# Nanobody mutations against a DUF1871 protein

The target is a DUF1871 domain-containing protein from Lottiidibacillus patelloidae.

Target sequence: MTIKWREERMRQLNEKILKIIHEWDPYRTEQFSNDAEAADVIQLVHSGLNIEKLSVEIKKVYDHSFEGDLPLSKCRNLAEKVHELFMNSSC

Starting nanobody, numbered sequentially along the chain: EVQLVESGGGLVQPGGSLRLSCAASGGTFSLYYMGWFRQAPGKEREFVAAIQELYVIIAYADSVKGRFTISADNSKNTAYLQMNSLKPEDTAVYYCAKWLPGSDRDWGQGTLVTVSS

Backbone model:
Amino acid sequence: MTIKWREERMRQLNEKILKIIHEWDPYRTEQFSNDAEAADVIQLVHSGLNIEKLSVEIKKVYDHSFEGDLPLSKCRNLAEKVHELFMNSSC
Amino acid sequence: EVQLVESGGGLVQPGGSLRLSCAASGGTFSLYYMGWFRQAPGKEREFVAAIQELYVIIAYADSVKGRFTISADNSKNTAYLQMNSLKPEDTAVYYCAKWLPGSDRDWGQGTLVTVSS
Repeated sequence: MTIKWREERMRQLNEKILKIIHEWDPYRTEQFSNDAEAADVIQLVHSGLNIEKLSVEIKKVYDHSFEGDLPLSKCRNLAEKVHELFMNSSC
Repeated sequence: EVQLVESGGGLVQPGGSLRLSCAASGGTFSLYYMGWFRQAPGKEREFVAAIQELYVIIAYADSVKGRFTISADNSKNTAYLQMNSLKPEDTAVYYCAKWLPGSDRDWGQGTLVTVSS
């Protein structure tokens, strides 16, 4: 398995994760896609957290950026989808 | 302490190109995001582009897709922003940033890009 093949698999995985984040994002508008926050979440997915920890970290990202208090249950819904995608793509 | 040094800003005509550089000191580079935000007069700072090389994560604001390209050289702890097809609305102070998810960003001091006839 070459470095080029690994990078292409990563890129494809990240594109799928990004789509899920965009469809989930409660703060996203036509003018504000929130790609900085989405990028942060993508890295968290790769870090190998379990769903509970990933949910907490997603909440931290969005609460920090939007000075809010996003429900942990909403963050868990995202975490479950992207975690499943990540686990299914792993060798 | 992380220090970020931007360079490459300047005055350019519409349709022109500039390349911004951001050299970072200290720390593990490949795990961090490096990126750019920009702030035009009277506007809020907005995201432009970010790159994280370990997981091959690259993101762009919709307004710059197809015109700007972000890249990185981990051996030099440096990120680059190639800006092509520049428009007057790209005029702003461009700030380099370095961060991990959920943490405050470290910011550079900014480099001015002016796109004008």

All structures and binding outcomes here are computed predictions, not laboratory measurements.

1. What does Y55H + I57T do to the starting nanobody? The modelled interface deteriorates. Both positions lie in CDR2, where Y55 rests against target Q43 and H46 and hydrogen-bonds to N14 through its backbone, while I57 sits on target A39, I42 and Q43. The candidate has no reliable pose. Both replacements are smaller and more polar, which may weaken the packing, but their effects cannot be separated.

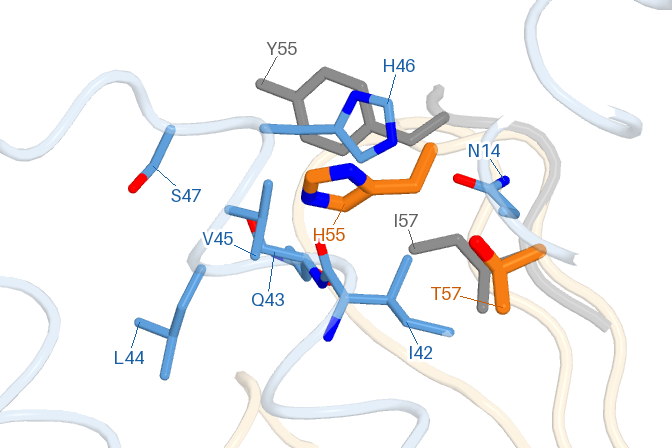
Y55H + I57T laid onto the earlier pose near target N14, I42, Q43 and H46, with old side chains gray, new ones orange and target residues blue. Throughout, dashed lines are the polar contacts of just the one model drawn; the description keeps to bonds found in a majority of the models.

2. How does Y55I + G102E fare? It too makes the modelled interface deteriorate, leaving the placement uncertain. Isoleucine is hydrophobic but lacks tyrosine's flat ring. In CDR3, G102 only grazes target D40 and V61, so glutamate could bring bulk and a like charge close to D40. Either mutation might be responsible.

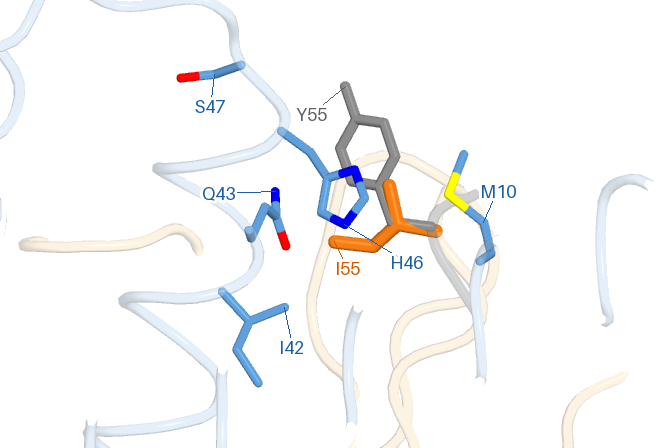
Y55I overlaid on the earlier pose, with target M10, Q43 and H46.

3. What about I57S alone? The modelled interface deteriorates, and no dependable pose emerges. Serine offers a small hydroxyl-bearing side chain where isoleucine covered target A39 and I42. With only one mutation involved, this suggests that the patch favors a nonpolar partner.

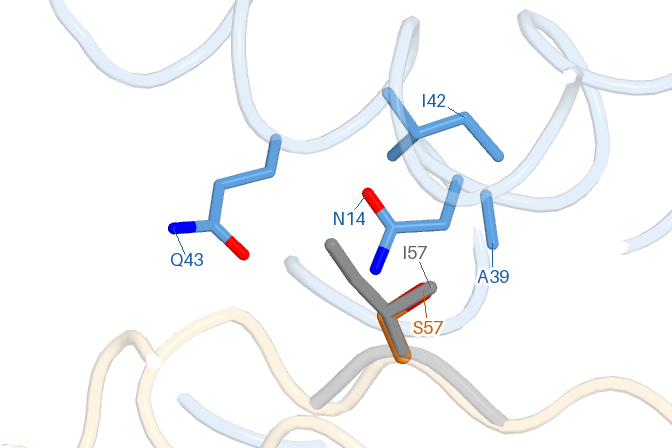
I57S set onto the earlier pose beside target A39, I42 and Q43.

4. What happens with Y55M + I57L? Again the modelled interface deteriorates, and the nanobody cannot be placed with confidence. Methionine replaces the ring against target Q43 and H46 with a flexible chain, and leucine moves the branch point of the side chain facing I42. Both are hydrophobic, so shape probably matters at one or both positions.

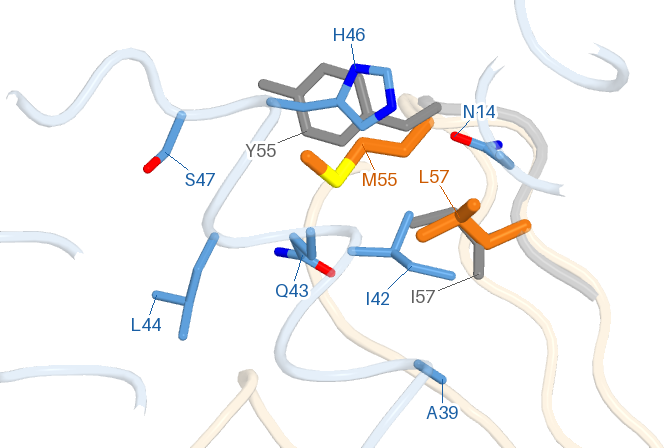
Y55M + I57L superimposed on the earlier pose, near target A39, I42, Q43 and H46.

5. Where does the aromatic pair Y55W + W99F lead? To a deterioration of the modelled interface, with no trustworthy pose. W99 in CDR3 hydrogen-bonds to target D40, and phenylalanine has no side-chain donor to do the same. Tryptophan may also be too large at position 55. The starting nanobody remains the current lead.

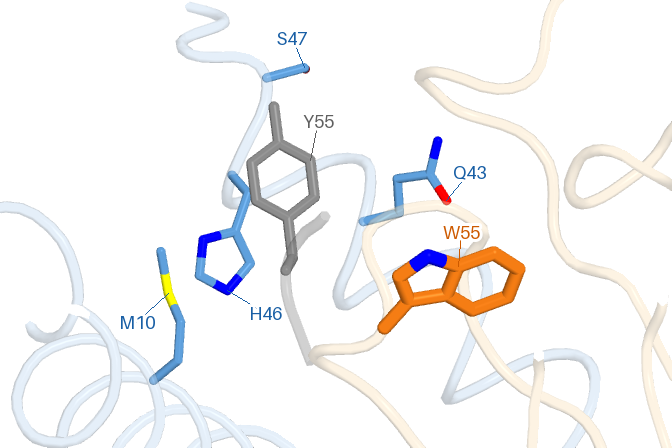
Y55W laid onto the earlier pose, with target M10, Q43, H46 and S47.

6. How does S30D + P101V compare? The modelled interface improves, and this candidate becomes the current lead. Position 30 in CDR1 makes no steady target contact before or after. V101 in CDR3 lies against target D40, Q43 and L44, just as proline did, while binder L31 loses its backbone hydrogen bond to Q43. Valine might fit better or free the loop's backbone, but the contacts do not explain the gain or assign it to either mutation.

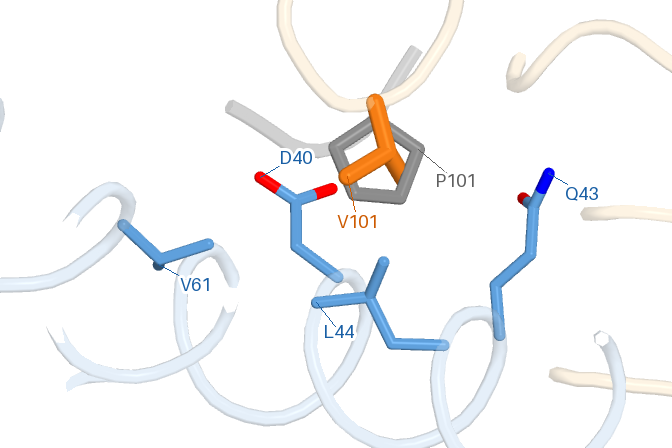
P101V with target D40, Q43, L44 and V61.

7. What is the effect of Q52T? The modelled interface deteriorates sharply. In the current lead, this CDR2 glutamine both leans on target Q43 and hydrogen-bonds to it, whereas the candidate has no convincing pose. Threonine is shorter and branches near the backbone, so it may fill this space less well.

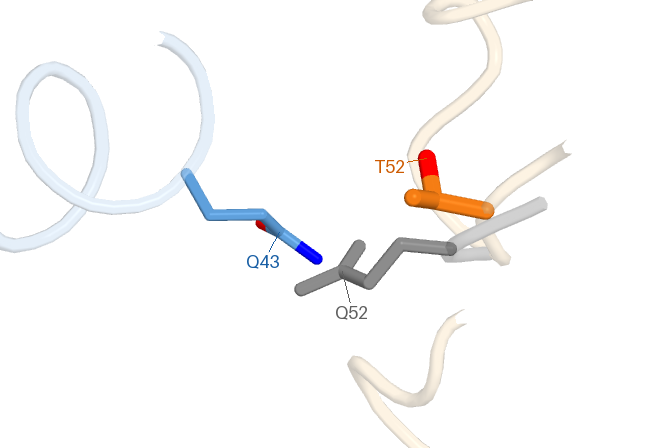
Q52T beside target Q43.

8. What comes of Y33I in CDR1? A large improvement in the modelled interface, which makes this the current lead. Y33 lay against target A39 and Q43 and hydrogen-bonded to the A39 backbone; I33 sits against D40 instead. Binder L31 regains its backbone bond to Q43, and binder framework residue F37 now meets target A36. The smaller side chain plausibly lets the surfaces settle together, outweighing the hydrogen bond it gives up.

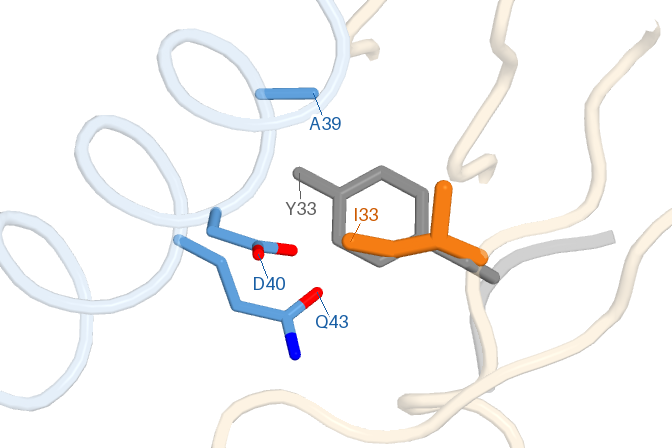
Y33I with target A39, D40 and Q43.

9. How does the current lead respond to Y55D + I57T? Its modelled interface deteriorates badly, and the pose becomes unreliable. Aspartate puts a short, charged group where a ring covered target Q43 and H46. Threonine keeps isoleucine's branching but brings a hydroxyl toward target A39 and I42. Lost nonpolar surface is a likely cause, at either site or both.

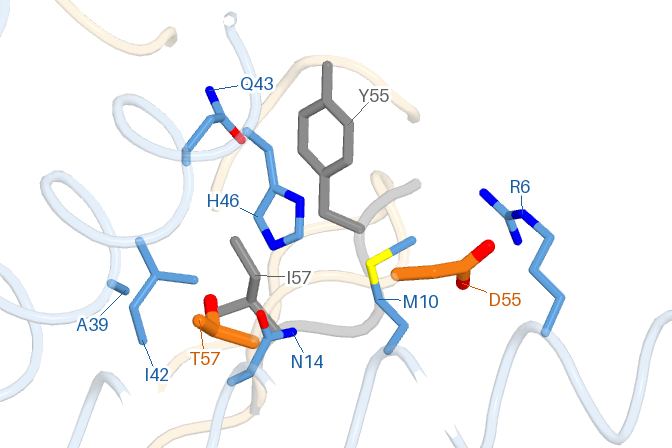
Y55D + I57T overlaid on the earlier pose, near target N14, A39, I42, Q43 and H46.

10. What does I33L + Y55Q bring? The modelled interface deteriorates greatly. The nanobody shifts, with L33 meeting target Q43 instead of D40, and Q55 leaving Q43 and H46 to merely brush E7. CDR2 appears to slip along the target: the backbone bond to N14 passes from binder V56 to I57, and binder I58 moves onto target A39 and I42. Y55 may help hold the loop in register, though I33L could also drive the shift.

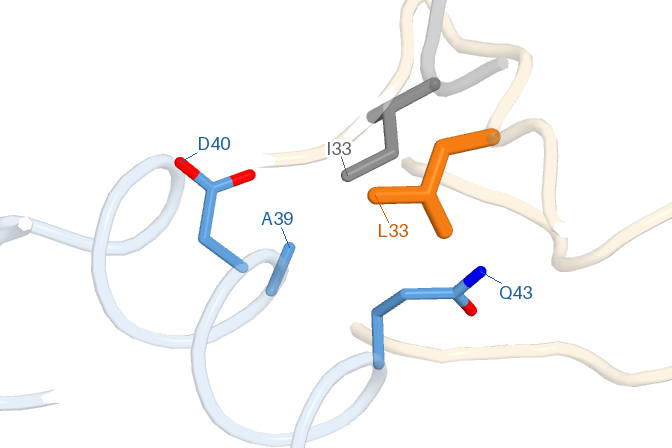
I33L with target A39, D40 and Q43.

11. What about R105S in CDR3? The result is a steep deterioration of the modelled interface. In the current lead, R105 forms a salt bridge with target E37. Serine, short and uncharged, makes no lasting target contact, and binder F37 also comes away from target A36. This single mutation suggests that a long, positive side chain helps secure this acidic part of the target.

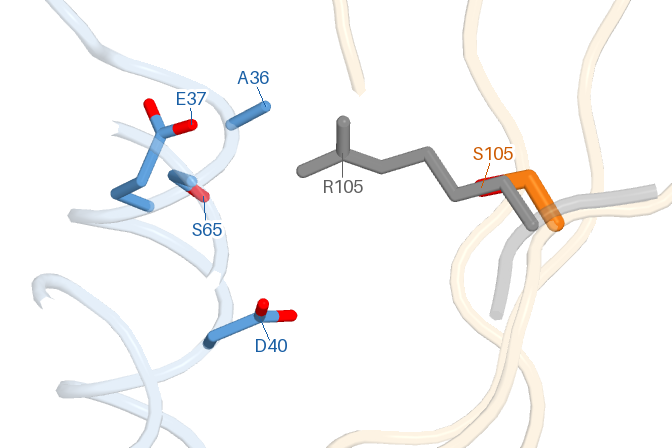
R105S with target A36, E37, D40 and S65.

12. How does Q52H + W99V turn out? The modelled interface deteriorates heavily, with no credible pose. Histidine puts a rigid ring in place of the flexible amide that met target Q43. Valine is far smaller than tryptophan and cannot donate its hydrogen bond to target D40. Both candidates that replace W99 fare poorly, but each carries a second mutation.

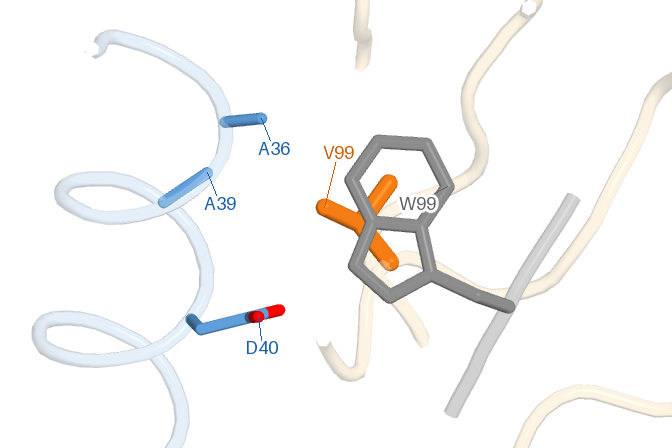
W99V with target A36, A39 and D40.

13. And I33A + R105Q? Here the modelled interface deteriorates severely, and the binding position is unresolved. Alanine removes most of the side chain resting on target D40. Glutamine retains some of arginine's reach but none of the charge that pairs with target E37. Since R105S was already costly alone, this says little about alanine at position 33.

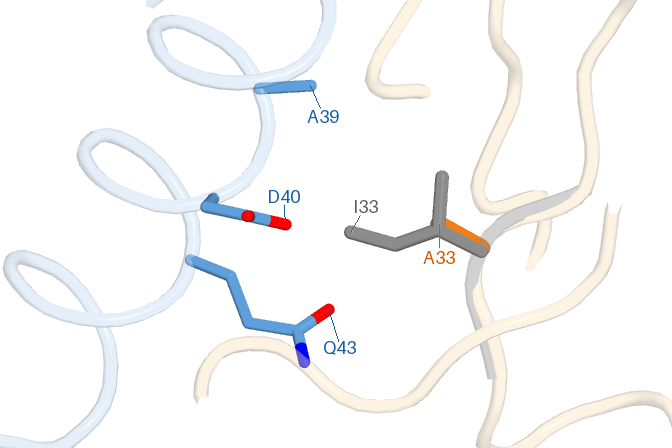
I33A set onto the earlier pose beside target A39, D40 and Q43.

14. What does Y55T do by itself? It causes a major deterioration of the modelled interface, leaving no reliable pose. Threonine could in principle keep the backbone bond to target N14, but it cannot match the ring's coverage of Q43 and H46. As the only lone mutation at position 55, it is the clearest sign that the tyrosine side chain matters.

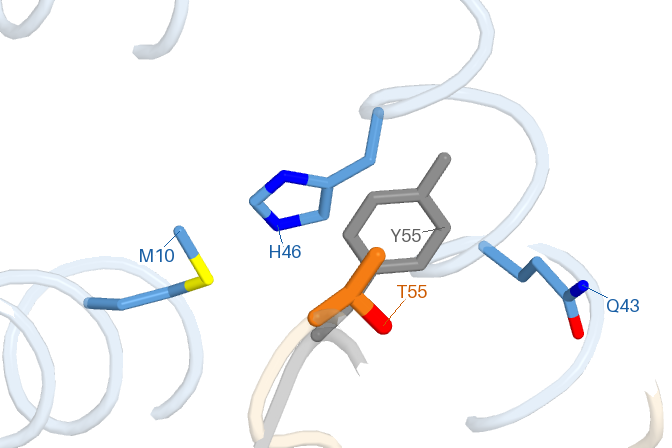
Y55T with target M10, Q43 and H46.

15. What follows from V56W + I57Y? The modelled interface deteriorates by a wide margin. In the current lead, CDR2 residue V56 nestles against target E7, M10 and R11 and bonds to N14 through its backbone, while I57 covers A39, I42 and Q43. The candidate cannot be confidently placed, perhaps because two large rings crowd a stretch that lies close to the target helices.

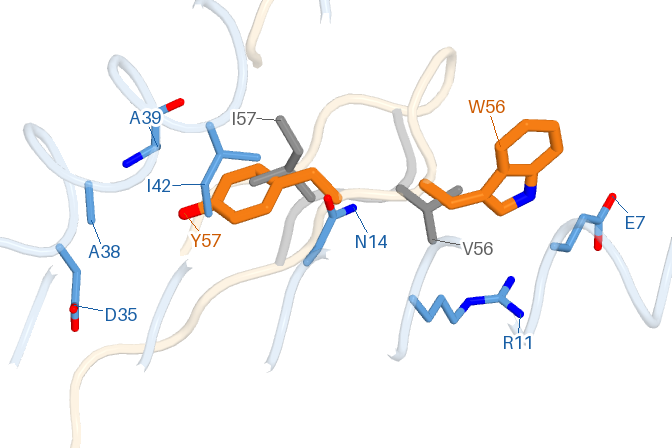
V56W + I57Y with target E7, R11, N14, A39 and I42.

16. How does Q52T + V56Y perform? The modelled interface deteriorates markedly. A pose is retained, in which T52 touches target Q43 without the hydrogen bond, and Y56 keeps only M10, giving up E7, R11 and N14. Binder L31 also loses its bond to Q43. A new contact between binder E44 and target F32, and relief of the like-charge pairing of binder D62 with target D35, evidently do not compensate. Tyrosine may be too bulky here, but Q52T is harmful even alone.

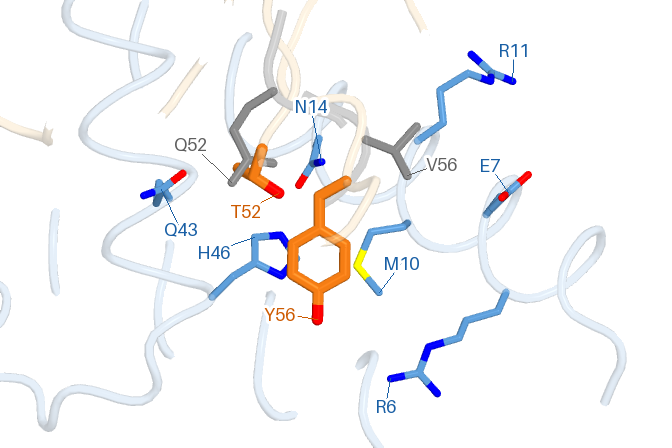
Q52T + V56Y with target E7, M10, R11, N14 and Q43.

17. What happens with I57V + A59V in CDR2? The modelled interface improves, and the candidate takes over as the current lead. V57 keeps target A39 and I42 but lets go of Q43. A59 scarcely reached target D35, whereas V59 rests on both D35 and A39. Together the valines seem to spread nonpolar contact better along this surface, though neither is tested alone. Binder Q52 loses its hydrogen bond to Q43, so that bond appears dispensable here.

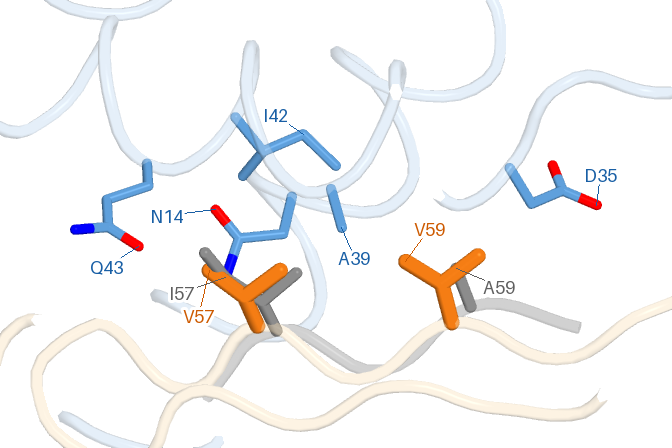
I57V + A59V with target D35, A39, I42 and Q43.

18. What difference does V56I make? The modelled interface is essentially unchanged. Isoleucine keeps valine's contacts with target E7, M10 and R11 and the backbone bond to N14. The extra carbon seems to fit without adding anything useful, and the current lead keeps V56.

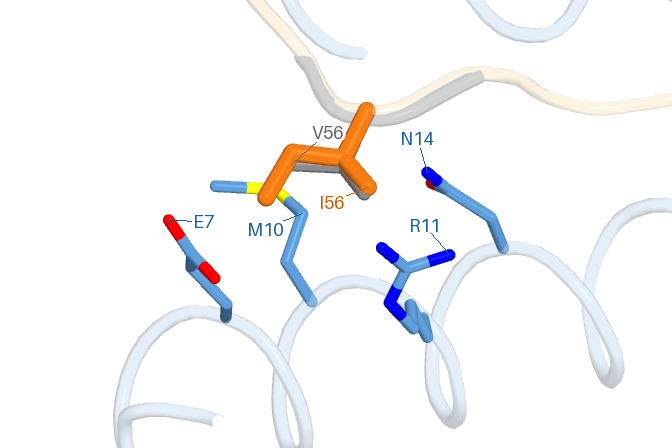
V56I with target E7, M10, R11 and N14.

The best design overall is candidate 17, carrying S30D + Y33I + I57V + A59V + P101V. Its modelled interface is confidently placed and greatly improved over the start.

Its sequence is: EVQLVESGGGLVQPGGSLRLSCAASGGTFDLYIMGWFRQAPGKEREFVAAIQELYVVIVYADSVKGRFTISADNSKNTAYLQMNSLKPEDTAVYYCAKWLVGSDRDWGQGTLVTVSS

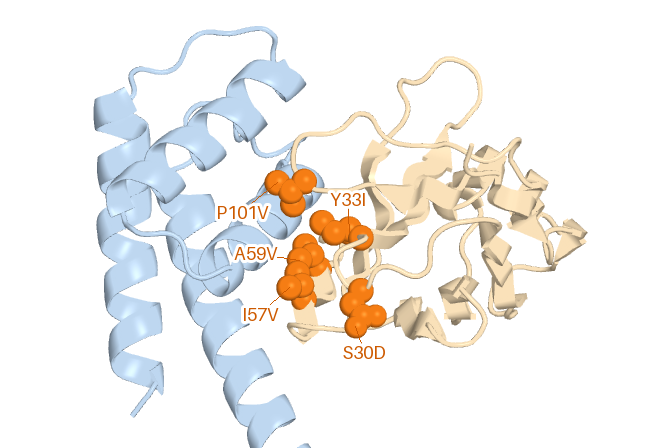
The whole final complex, with the target pale blue, the binder pale orange and side chains that differ from the start as orange spheres.

The predictions favor a binder that covers the target's helical surface from D35 to H46 with compact, nonpolar side chains. That means isoleucine over tyrosine at binder position 33, against target D40 and Q43, and valines at 57 and 59, across D35, A39 and I42. Valine at 101 covers target D40, Q43 and L44, although its benefit is not separated from S30D. Binder framework residue F47 adds contact with target D35 and A36.

In CDR2, the predictions also favor keeping Q52 against target Q43, Y55 against Q43 and H46, and valine or isoleucine at 56 against E7, M10 and R11. The backbones of binder 55 and 56 bond to target N14, and that of L31 to Q43. CDR3 supplies polar partners: R105 for target E37, W99 for D40 and D104 for H64. Of these, only R105 is tested alone, and D104 is never varied.

The predictions argue most directly against threonine at binder 52 or 55, serine at 57 and loss of the positive charge at 105. Other replacements of Y55, large rings at 56 or 57 and removal of W99 also look unfavorable, though only paired mutations test them. Close fit appears to count for more than any extra hydrogen bond, since each improvement in the modelled interface gives one up.